Design review of a minibinder against a TCA17-like protein

The target is a TCA17-like protein from the yeast family Saccharomycetaceae, possibly a single domain of it. Its site is a helical stretch of mixed hydrophobic and polar residues, bordered by loops and a strand. The binder has 64 residues in two helices. All structures and effects on binding are predictions and may be mistaken.

Target sequence: MSLVPCFVSLIDELDKPILIYVPNETENELNDVLKYNVLSNISLDYFESPLITWTSLDTKPLLKSIFQLEGVSVFGMLIKQTGLKIVIGFAQNTLNGGDDELKEIDQIFESVRKIYVRVKCNPLIANGDEISTVESLERKFDELFTSTEVEL

Starting binder: SRLEEIIRRALEQFFRFKRELLEKWRRARSEEERRLYERIIERLARAYARYIEEVLREARRAAQ

This is the structural model for those sequences.
Amino acid sequence: MSLVPCFVSLIDELDKPILIYVPNETENELNDVLKYNVLSNISLDYFESPLITWTSLDTKPLLKSIFQLEGVSVFGMLIKQTGLKIVIGFAQNTLNGGDDELKEIDQIFESVRKIYVRVKCNPLIANGDEISTVESLERKFDELFTSTEVEL
Amino acid sequence: SRLEEIIRRALEQFFRFKRELLEKWRRARSEEERRLYERIIERLARAYARYIEEVLREARRAAQ
């Protein structure tokens, strides 16, 4: 049973949201989507905080548990070379506190990072084409986090 | 009404967030940590205010 986030947020170097992805594309209530947008938004203050070290001495990005609010545990990663911020939330009732949990979360972050790089490096997507970028990201995140029902 | 329910749920969610952040603020061990939670609370308030304004705007548009 794979761990599935309740949201994945990608934020650019100018703190502009690229995408907030919610894996259950089904019926989240309106206030649930609001909650995830708010959690992503407040994480920006943590990226700016001197209280958190975001890179190791060799400049490798560090996975950080940054806060828990409203039943969601929020983790973050800063890719300093590009300024990309990755914010991923997990419902606390899906986390068991086991030793392998951070490995699973780290694997999810690496998968998200790889997907982002593949989409940004896709020569068929014009630079600055935000709509195509978001559509491609959503499609790849659906493949990663949800069952695919029908090939189109 | 449906509009009133949407706004009520948003305000309840906002106050739950704020209560948790005030607890963190009260337990903070440094002025820097206190300022962090103060900024987060300000950001929280702005986000919910914008959301409620958008809900009201959409309700007016649908009534036309």
């Amino acid at each position: 049973m794979s761990l599935v986030p309740c949201f994945v947020s990608l934020i650019d170097e100018l703190d502009k949201p690229i995408l907030i992805y919610v894996p259950n594309e089904t019926e989240n209530e309106l206030n649930d989507v609001l909650k995830y947008n708010v959690l992503s938004n407040i994480s920006l203050d943590y990226f700016e905080s001197p209280l958190i070290t975001w890179t190791s001495l060799d400049t490798k990005p560090l996975l950080k548990s940054i806060f828990q609010l409203e039943g969601v545990s929020v983790f973050g990663m800063l890719i300093k070379q590009t300024g990309l911020k990755i914010v991923i939330g997990f419902a606390q009732n899906t986390l068991n506190g086991g030793d392998d949990e951070l490995k699973e979360i780290d694997q999810i972050f690496e998968s998200v990072r790889k997907i982002y790089v593949r989409v940004k490096c896709n020569p068929l997507i014009a630079n600055g084409d935000e709509i195509s970028t978001v559509e491609s990201l959503e499609r790849k995140f659906d493949e990663l986090f949800t069952s695919t029902e029908v090939e189109l | 009404s449906r509009l009133e329910e949407i706004i009520r749920r948003a305000l309840e969610q906002f106050f739950r967030f704020k209560r948790e952040l005030l607890e963190k603020w009260r337990r903070a061990r440094s002025e820097e940590e206190r300022r962090l939670y103060e900024r987060i609370i300000e950001r929280l308030a702005r986000a919910y205010a914008r959301y409620i304004e958008e809900v009201l705007r959409e309700a007016r548009r649908a009534a036309q």

Each variant is compared with its parent, the best design up to that point. Residues belong to the binder unless assigned to the target.

1. Arg9→Glu/Ala47→Met is computed to be strongly favorable and becomes the parent. Ala47, on helix 2, only grazes target Val38 and Asn41, whereas methionine rests against both, plausibly filling spare room. On helix 1, position 9 trades a salt bridge with target Glu29 for a hydrogen bond to target Asn31. Either change could supply the gain.

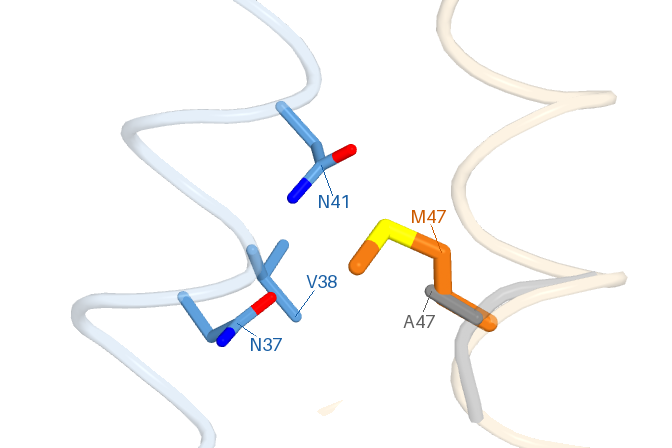
Ala47→Met beside target Asn37, Val38 and Asn41, with the old side chain gray, the new one orange and target residues blue. In every panel, a dashed line is a polar contact in that particular model; a bond that most other predictions lack is treated as absent in the text.

2. With Arg2→Leu/Glu32→Pro/Glu33→Asp, the modelled interface deteriorates sharply. Position 2 stays clear of the target, the shorter Asp33 hardly reaches target Leu51, and Pro32 loses faint contacts with target Pro50 and Leu51. Helix 2 may be losing its hold on this loop.

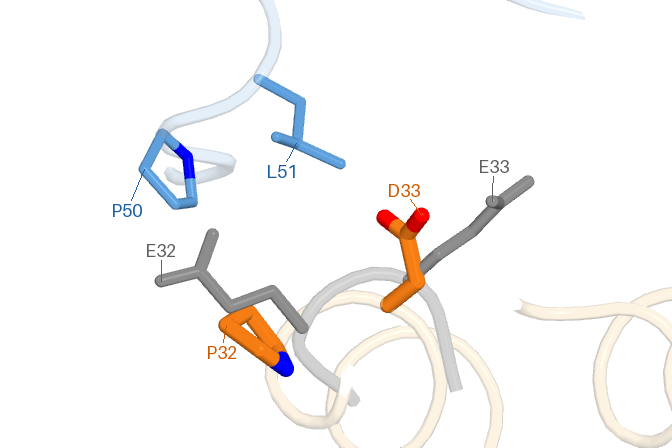
Glu33→Asp and Glu32→Pro near target Pro50 and Leu51.

3. Tyr48→Phe/Tyr51→Phe is computed to be unfavorable. Both rings keep their target partners, Leu34 and Val38 for position 48 and Leu30 and Leu34 for position 51. Glu9 loses its hydrogen bond to target Asn31, but the contacts do not reveal why removing two hydroxyls is costly.

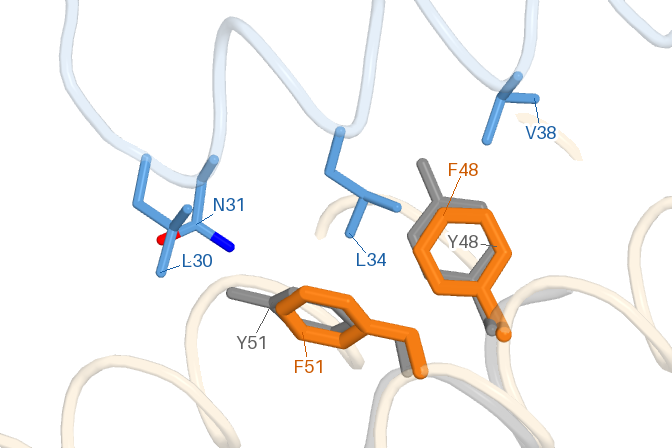
Tyr51→Phe and Tyr48→Phe with target Leu30, Asn31, Leu34 and Val38.

4. The modelled interface deteriorates greatly with Glu20→Leu/Leu36→Met/Tyr51→Glu. Met36 retains target Asp45 and Tyr46, but Leu20 cannot keep the hydrogen bond to the backbone of target Glu70. Glu51 loses target Leu30 and puts a charge against target Leu34, probably a poor match.

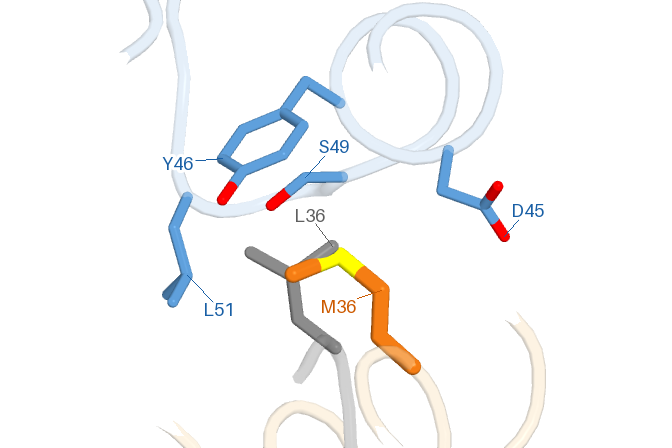
Leu36→Met among target Asp45, Tyr46, Ser49 and Leu51.

5. Phe17→Ile/Ile40→Leu/Tyr51→His is computed to be unfavorable. Phe17 spans target Lys35, Val38, Leu39, Leu69 and Glu70, of which isoleucine keeps only Glu70. Leu40 preserves the old contacts, and His51 adds a hydrogen bond to target Asn31. Glu20 loses its backbone hydrogen bond, so the cost may lie along helix 1.

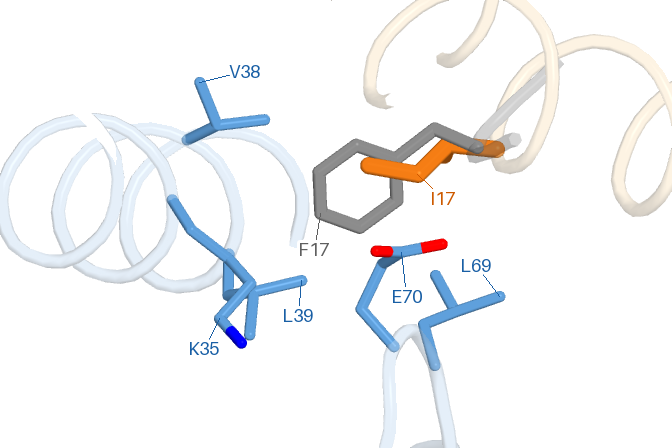
Phe17→Ile with target Lys35, Val38, Leu39, Leu69 and Glu70.

6. With Ile40→Val/Ile41→Arg/Tyr51→Phe, the modelled interface improves, and all three changes are carried forward. Val40 still meets target Ile42, Asp45 and Tyr46, Phe51 keeps the tyrosine's partners, and position 41 remains off the interface. Leu36 gains target Ser49 and Arg43 lies closer against target Asp45, so the smaller valine may let helix 2 settle.

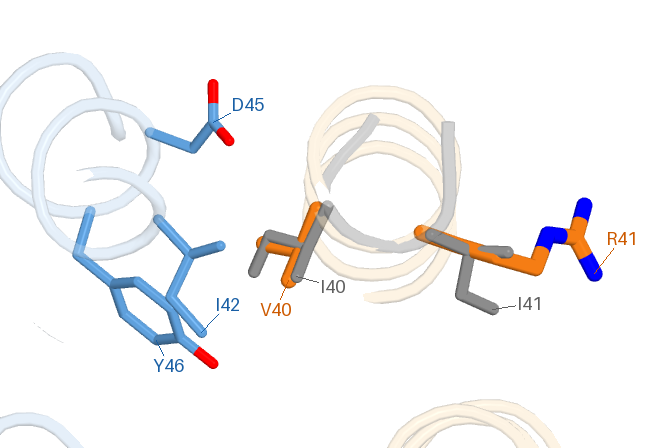
Ile40→Val and Ile41→Arg, with target Ile42, Asp45 and Tyr46.

7. Leu44→Ala/Leu56→Arg is computed to be about neutral, and the parent stays. Leucine brushes target Val38, alanine brushes target Val38 and Ile42, and position 56 makes no steady contact. Phe17 shifts from target Lys35, Val38 and Leu39 toward target Ile42. Bulk at position 44 seems dispensable.

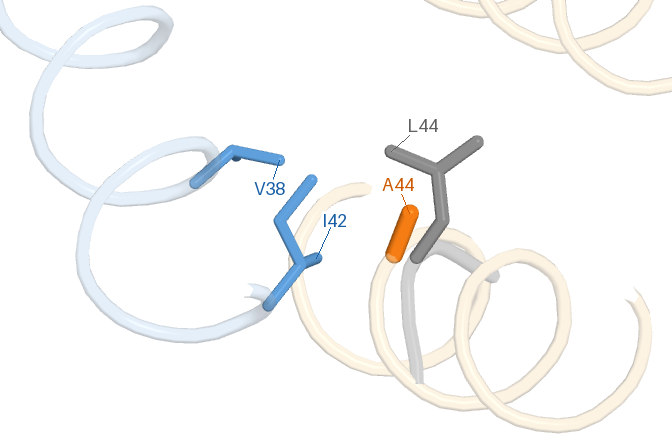
Leu44→Ala near target Val38 and Ile42.

8. Arg2→Gln/Ile6→Arg/Leu36→Trp is computed to be highly unfavorable, and the binder can no longer be placed reliably. In the parent, Arg2 is off the interface, Ile6 meets target Leu30, and Leu36 fits against target Asp45, Tyr46 and Ser49. A charge at the first contact or a large ring at the second could be responsible.

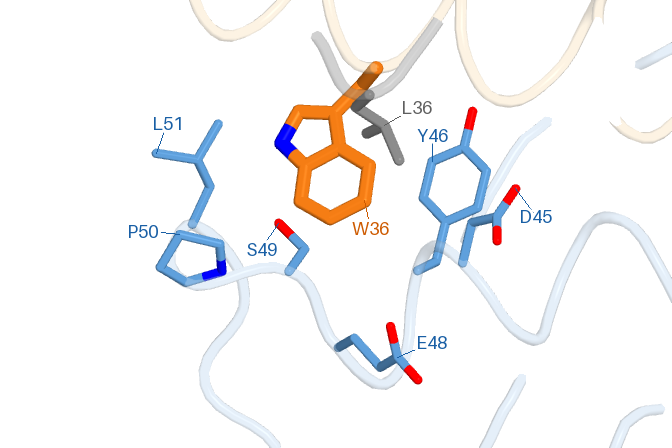
Leu36→Trp with target Asp45, Tyr46, Ser49 and Leu51.

9. For Glu9→Lys/Lys24→Met/Phe51→Met, the modelled interface deteriorates severely, leaving the binding position uncertain. The changes reverse a charge near target Asn31, remove one beside target Leu69, and take the ring off target Leu30 and Leu34. Their separate effects are unresolved.

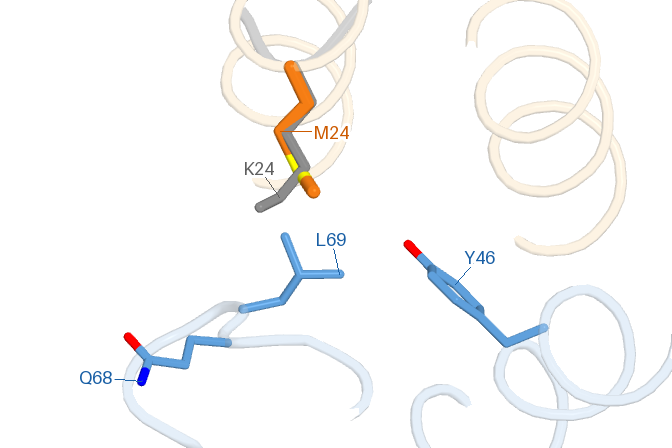
Lys24→Met, overlaid on the parent's pose, with target Tyr46, Gln68 and Leu69.

10. Phe17→Met/Leu44→Ala/Met47→Phe is computed to be favorable and gives the new parent. Phe47 adds target Leu34 and Asn37 to the methionine's Val38 and Asn41, suggesting that a flat ring suits this helix face. Met17 keeps only target Val38, so the broad reach of Phe17 appears unnecessary here. Ala44 makes only light contact, while Lys24 gains a hydrogen bond to the backbone of target Gln68. No single change can be credited.

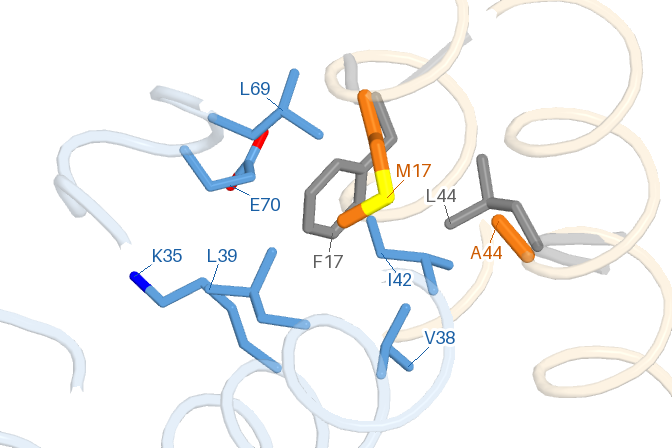
Phe17→Met and Leu44→Ala with target Lys35, Val38, Leu39, Ile42, Leu69 and Glu70.

11. Leu36→Tyr/Arg39→Gln/Arg43→Met is computed to be very unfavorable, with no dependable placement. The parent's Arg43 lies along target Asn41 and Ile42 and forms a salt bridge with target Asp45, which Arg39 also skims. Removing both charges probably leaves that aspartate poorly matched, and Tyr36 may crowd it.

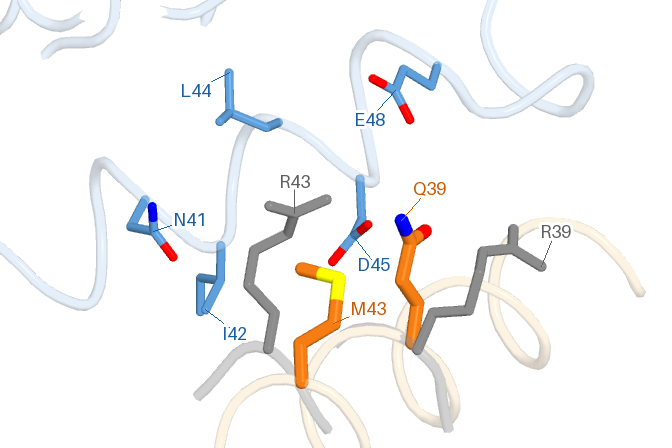
Arg43→Met and Arg39→Gln, overlaid on the parent's pose, near target Asn41, Ile42 and Asp45.

12. The modelled interface deteriorates markedly with Ala10→Asp/Gln13→Leu/Val40→Ile, and its geometry becomes uncertain. Leucine cannot reproduce Gln13's hydrogen bond to the backbone of target Asn31, and Asp10 would bring a charge near target Leu34. Ile40 is a less likely cause, since earlier parents accommodate it.

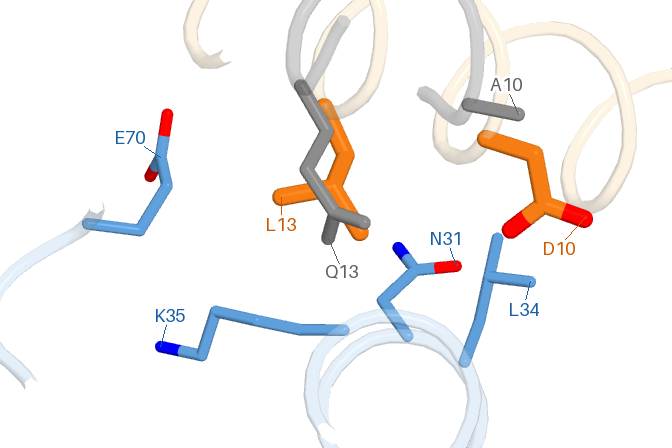
Gln13→Leu and Ala10→Asp with target Asn31, Leu34, Lys35 and Glu70.

13. Arg16→Lys/Arg43→Glu is computed to be strongly unfavorable and yields no trustworthy arrangement. Both arginines form salt bridges in the parent, Arg16 with target Glu70 and Arg43 with target Asp45. Lysine keeps its charge, whereas Glu43 would face another acid, making repulsion the likelier explanation.

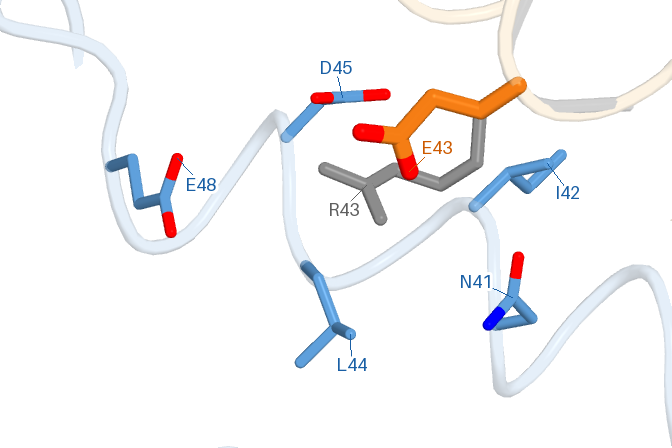
Arg43→Glu, overlaid on the parent's pose, near target Asn41, Ile42 and Asp45.

14. With Ile6→Val/Arg39→Gln/Arg43→His, the modelled interface deteriorates substantially. His43 keeps target Ile42 but loses target Asn41, and offers target Asp45 a hydrogen bond in place of the salt bridge. Gln39 remains marginal, and the shorter Val6 only grazes target Leu30. The result again suggests a need for positive charge near the aspartate.

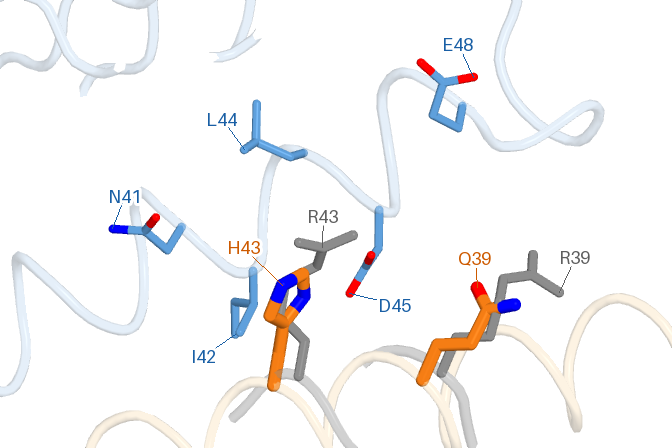
Arg43→His and Arg39→Gln beside target Asn41, Ile42 and Asp45.

15. Ala10→Arg/Arg39→Leu/Ala44→Lys is computed to be highly unfavorable, and the binder's position is left in doubt. Ala10 sits near target Leu34, and Ala44 near target Val38 and Ile42, so long charged replacements probably suit neither site. Leu39 also removes a charge near target Asp45.

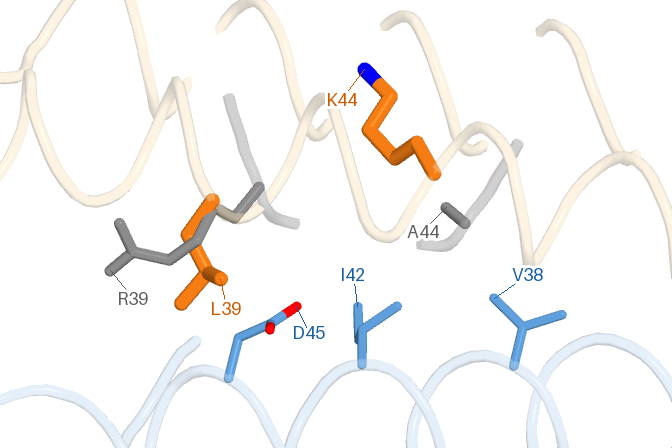
Ala44→Lys and Arg39→Leu, overlaid on the parent's pose, with target Val38, Ile42 and Asp45.

16. Leu3→Ala/Lys18→Thr/Glu54→Arg leaves the modelled interface essentially unchanged, and the parent is retained. None of these positions has a steady target contact before or after, which likely explains the tolerance.

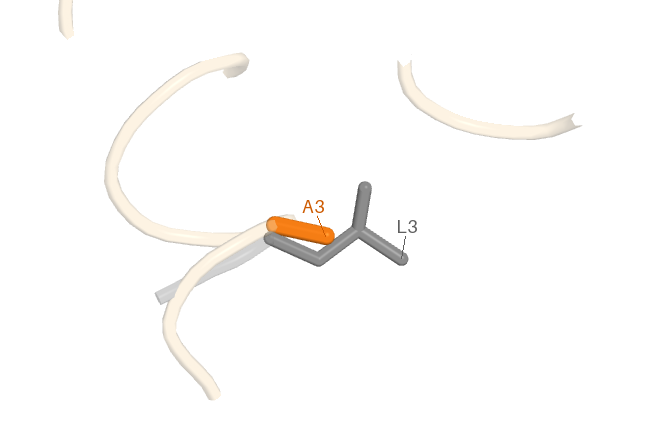
Leu3→Ala, with no target residue close enough to draw.

17. Glu20→Met/Arg39→Tyr/Phe47→Tyr is computed to be very unfavorable, without a credible docked position. Methionine cannot make Glu20's hydrogen bond to the backbone of target Glu70, Tyr39 removes a charge near target Asp45, and Tyr47 adds a hydroxyl to the ring covering target Leu34 and Val38. Any of these could contribute.

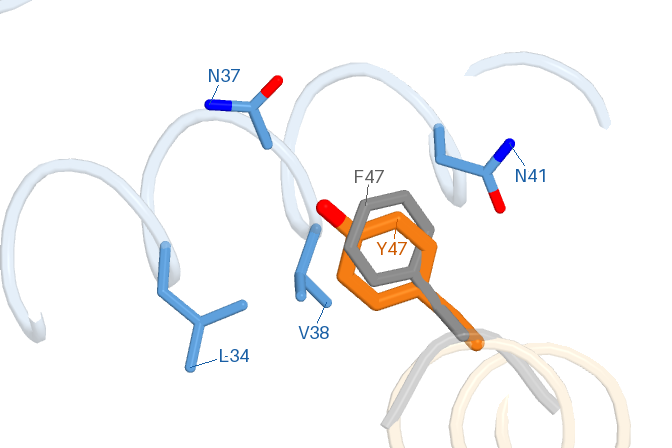
Phe47→Tyr, overlaid on the parent's pose, with target Leu34, Asn37, Val38 and Asn41.

18. For Arg16→Ala/Lys24→Pro/Tyr37→Phe, the modelled interface deteriorates severely and no placement is convincing. Alanine forfeits the salt bridge with target Glu70. Proline cannot supply Lys24's hydrogen bond to target Gln68 and may kink helix 1. Tyr37 only skims target Tyr46, so its change probably matters less.

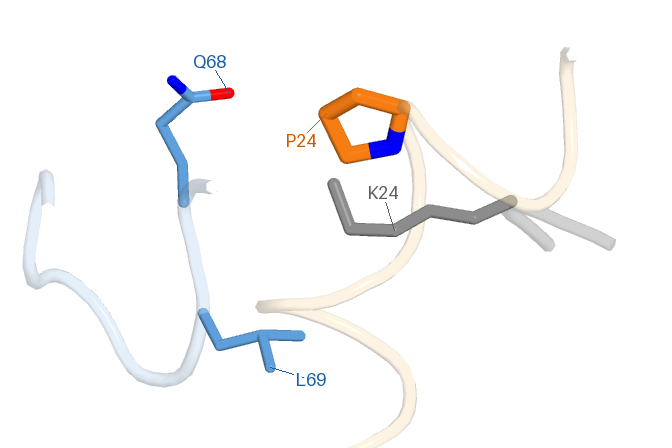
Lys24→Pro, overlaid on the parent's pose, beside target Gln68 and Leu69.

19. Glu9→Ser/Ala10→Phe/Gln13→Trp is computed to be unfavorable. Ser9 hydrogen bonds to target Asn31, Phe10 reaches target Leu34, Lys35 and Val38, and Trp13 spreads over target Lys35, Val38, Leu39 and Glu70. However, Gln13's backbone hydrogen bond disappears, Met17 loses target Val38, and Phe47 and Tyr48 lose target Leu34. The new rings seem to displace existing contacts.

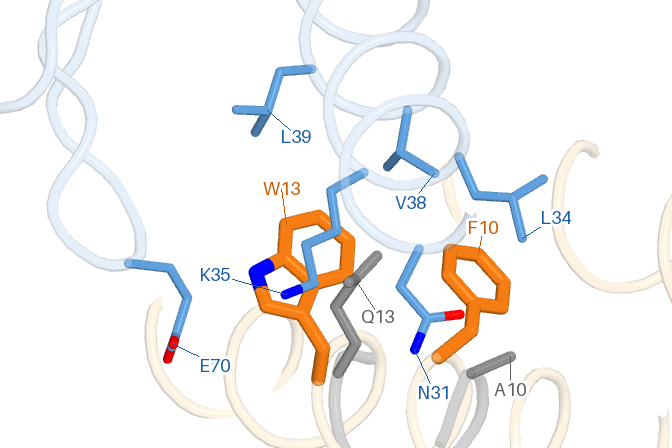
Gln13→Trp and Ala10→Phe with target Asn31, Leu34, Lys35, Val38, Leu39 and Glu70.

The best design is variant 10, which carries Glu9, Met17, Val40, Arg41, Ala44, Phe47 and Phe51. Its interface is modelled with confidence and is predicted to be far better than the starting one.

Final binder: SRLEEIIREALEQFFRMKRELLEKWRRARSEEERRLYERVRERAARFYARFIEEVLREARRAAQ

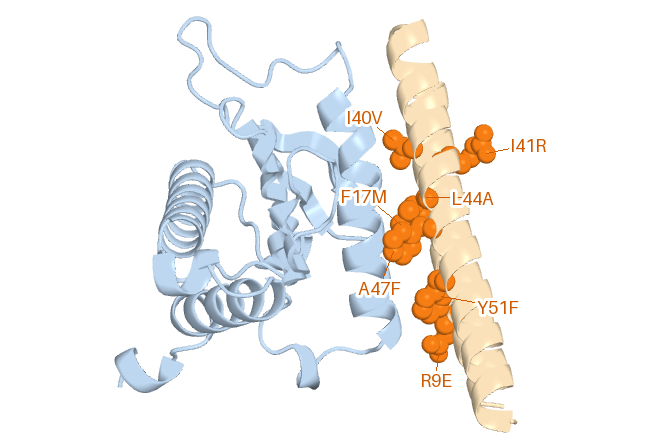
The final complex, with the target pale blue, the binder pale orange and side chains that differ from the start as orange spheres.

The predictions favor hydrophobic coverage of the target's helical face. Phe47, Tyr48 and Phe51 gather around target Leu34, with Phe47, Tyr48 and Met17 covering target Val38. Ile6 meets target Leu30, while moderately sized Leu36 and Val40 fit against target Asp45 and Tyr46. Alanine suffices at positions 10 and 44.

Around this patch, the predictions favor Arg43 paired with target Asp45, Arg39 nearby, and Arg16 paired with target Glu70. Gln13, Glu20 and Lys24 provide hydrogen bonds to the backbone of target Asn31, Glu70 and Gln68, respectively, and Glu32 and Glu33 reach target Leu51.

The models argue against removing those polar partners, placing charges against the hydrophobic patch, introducing helical prolines, or crowding positions 10, 13 and 36 with large rings. Because every variant combines changes, these preferences are inferences, best supported where several variants agree, as they do around target Asp45.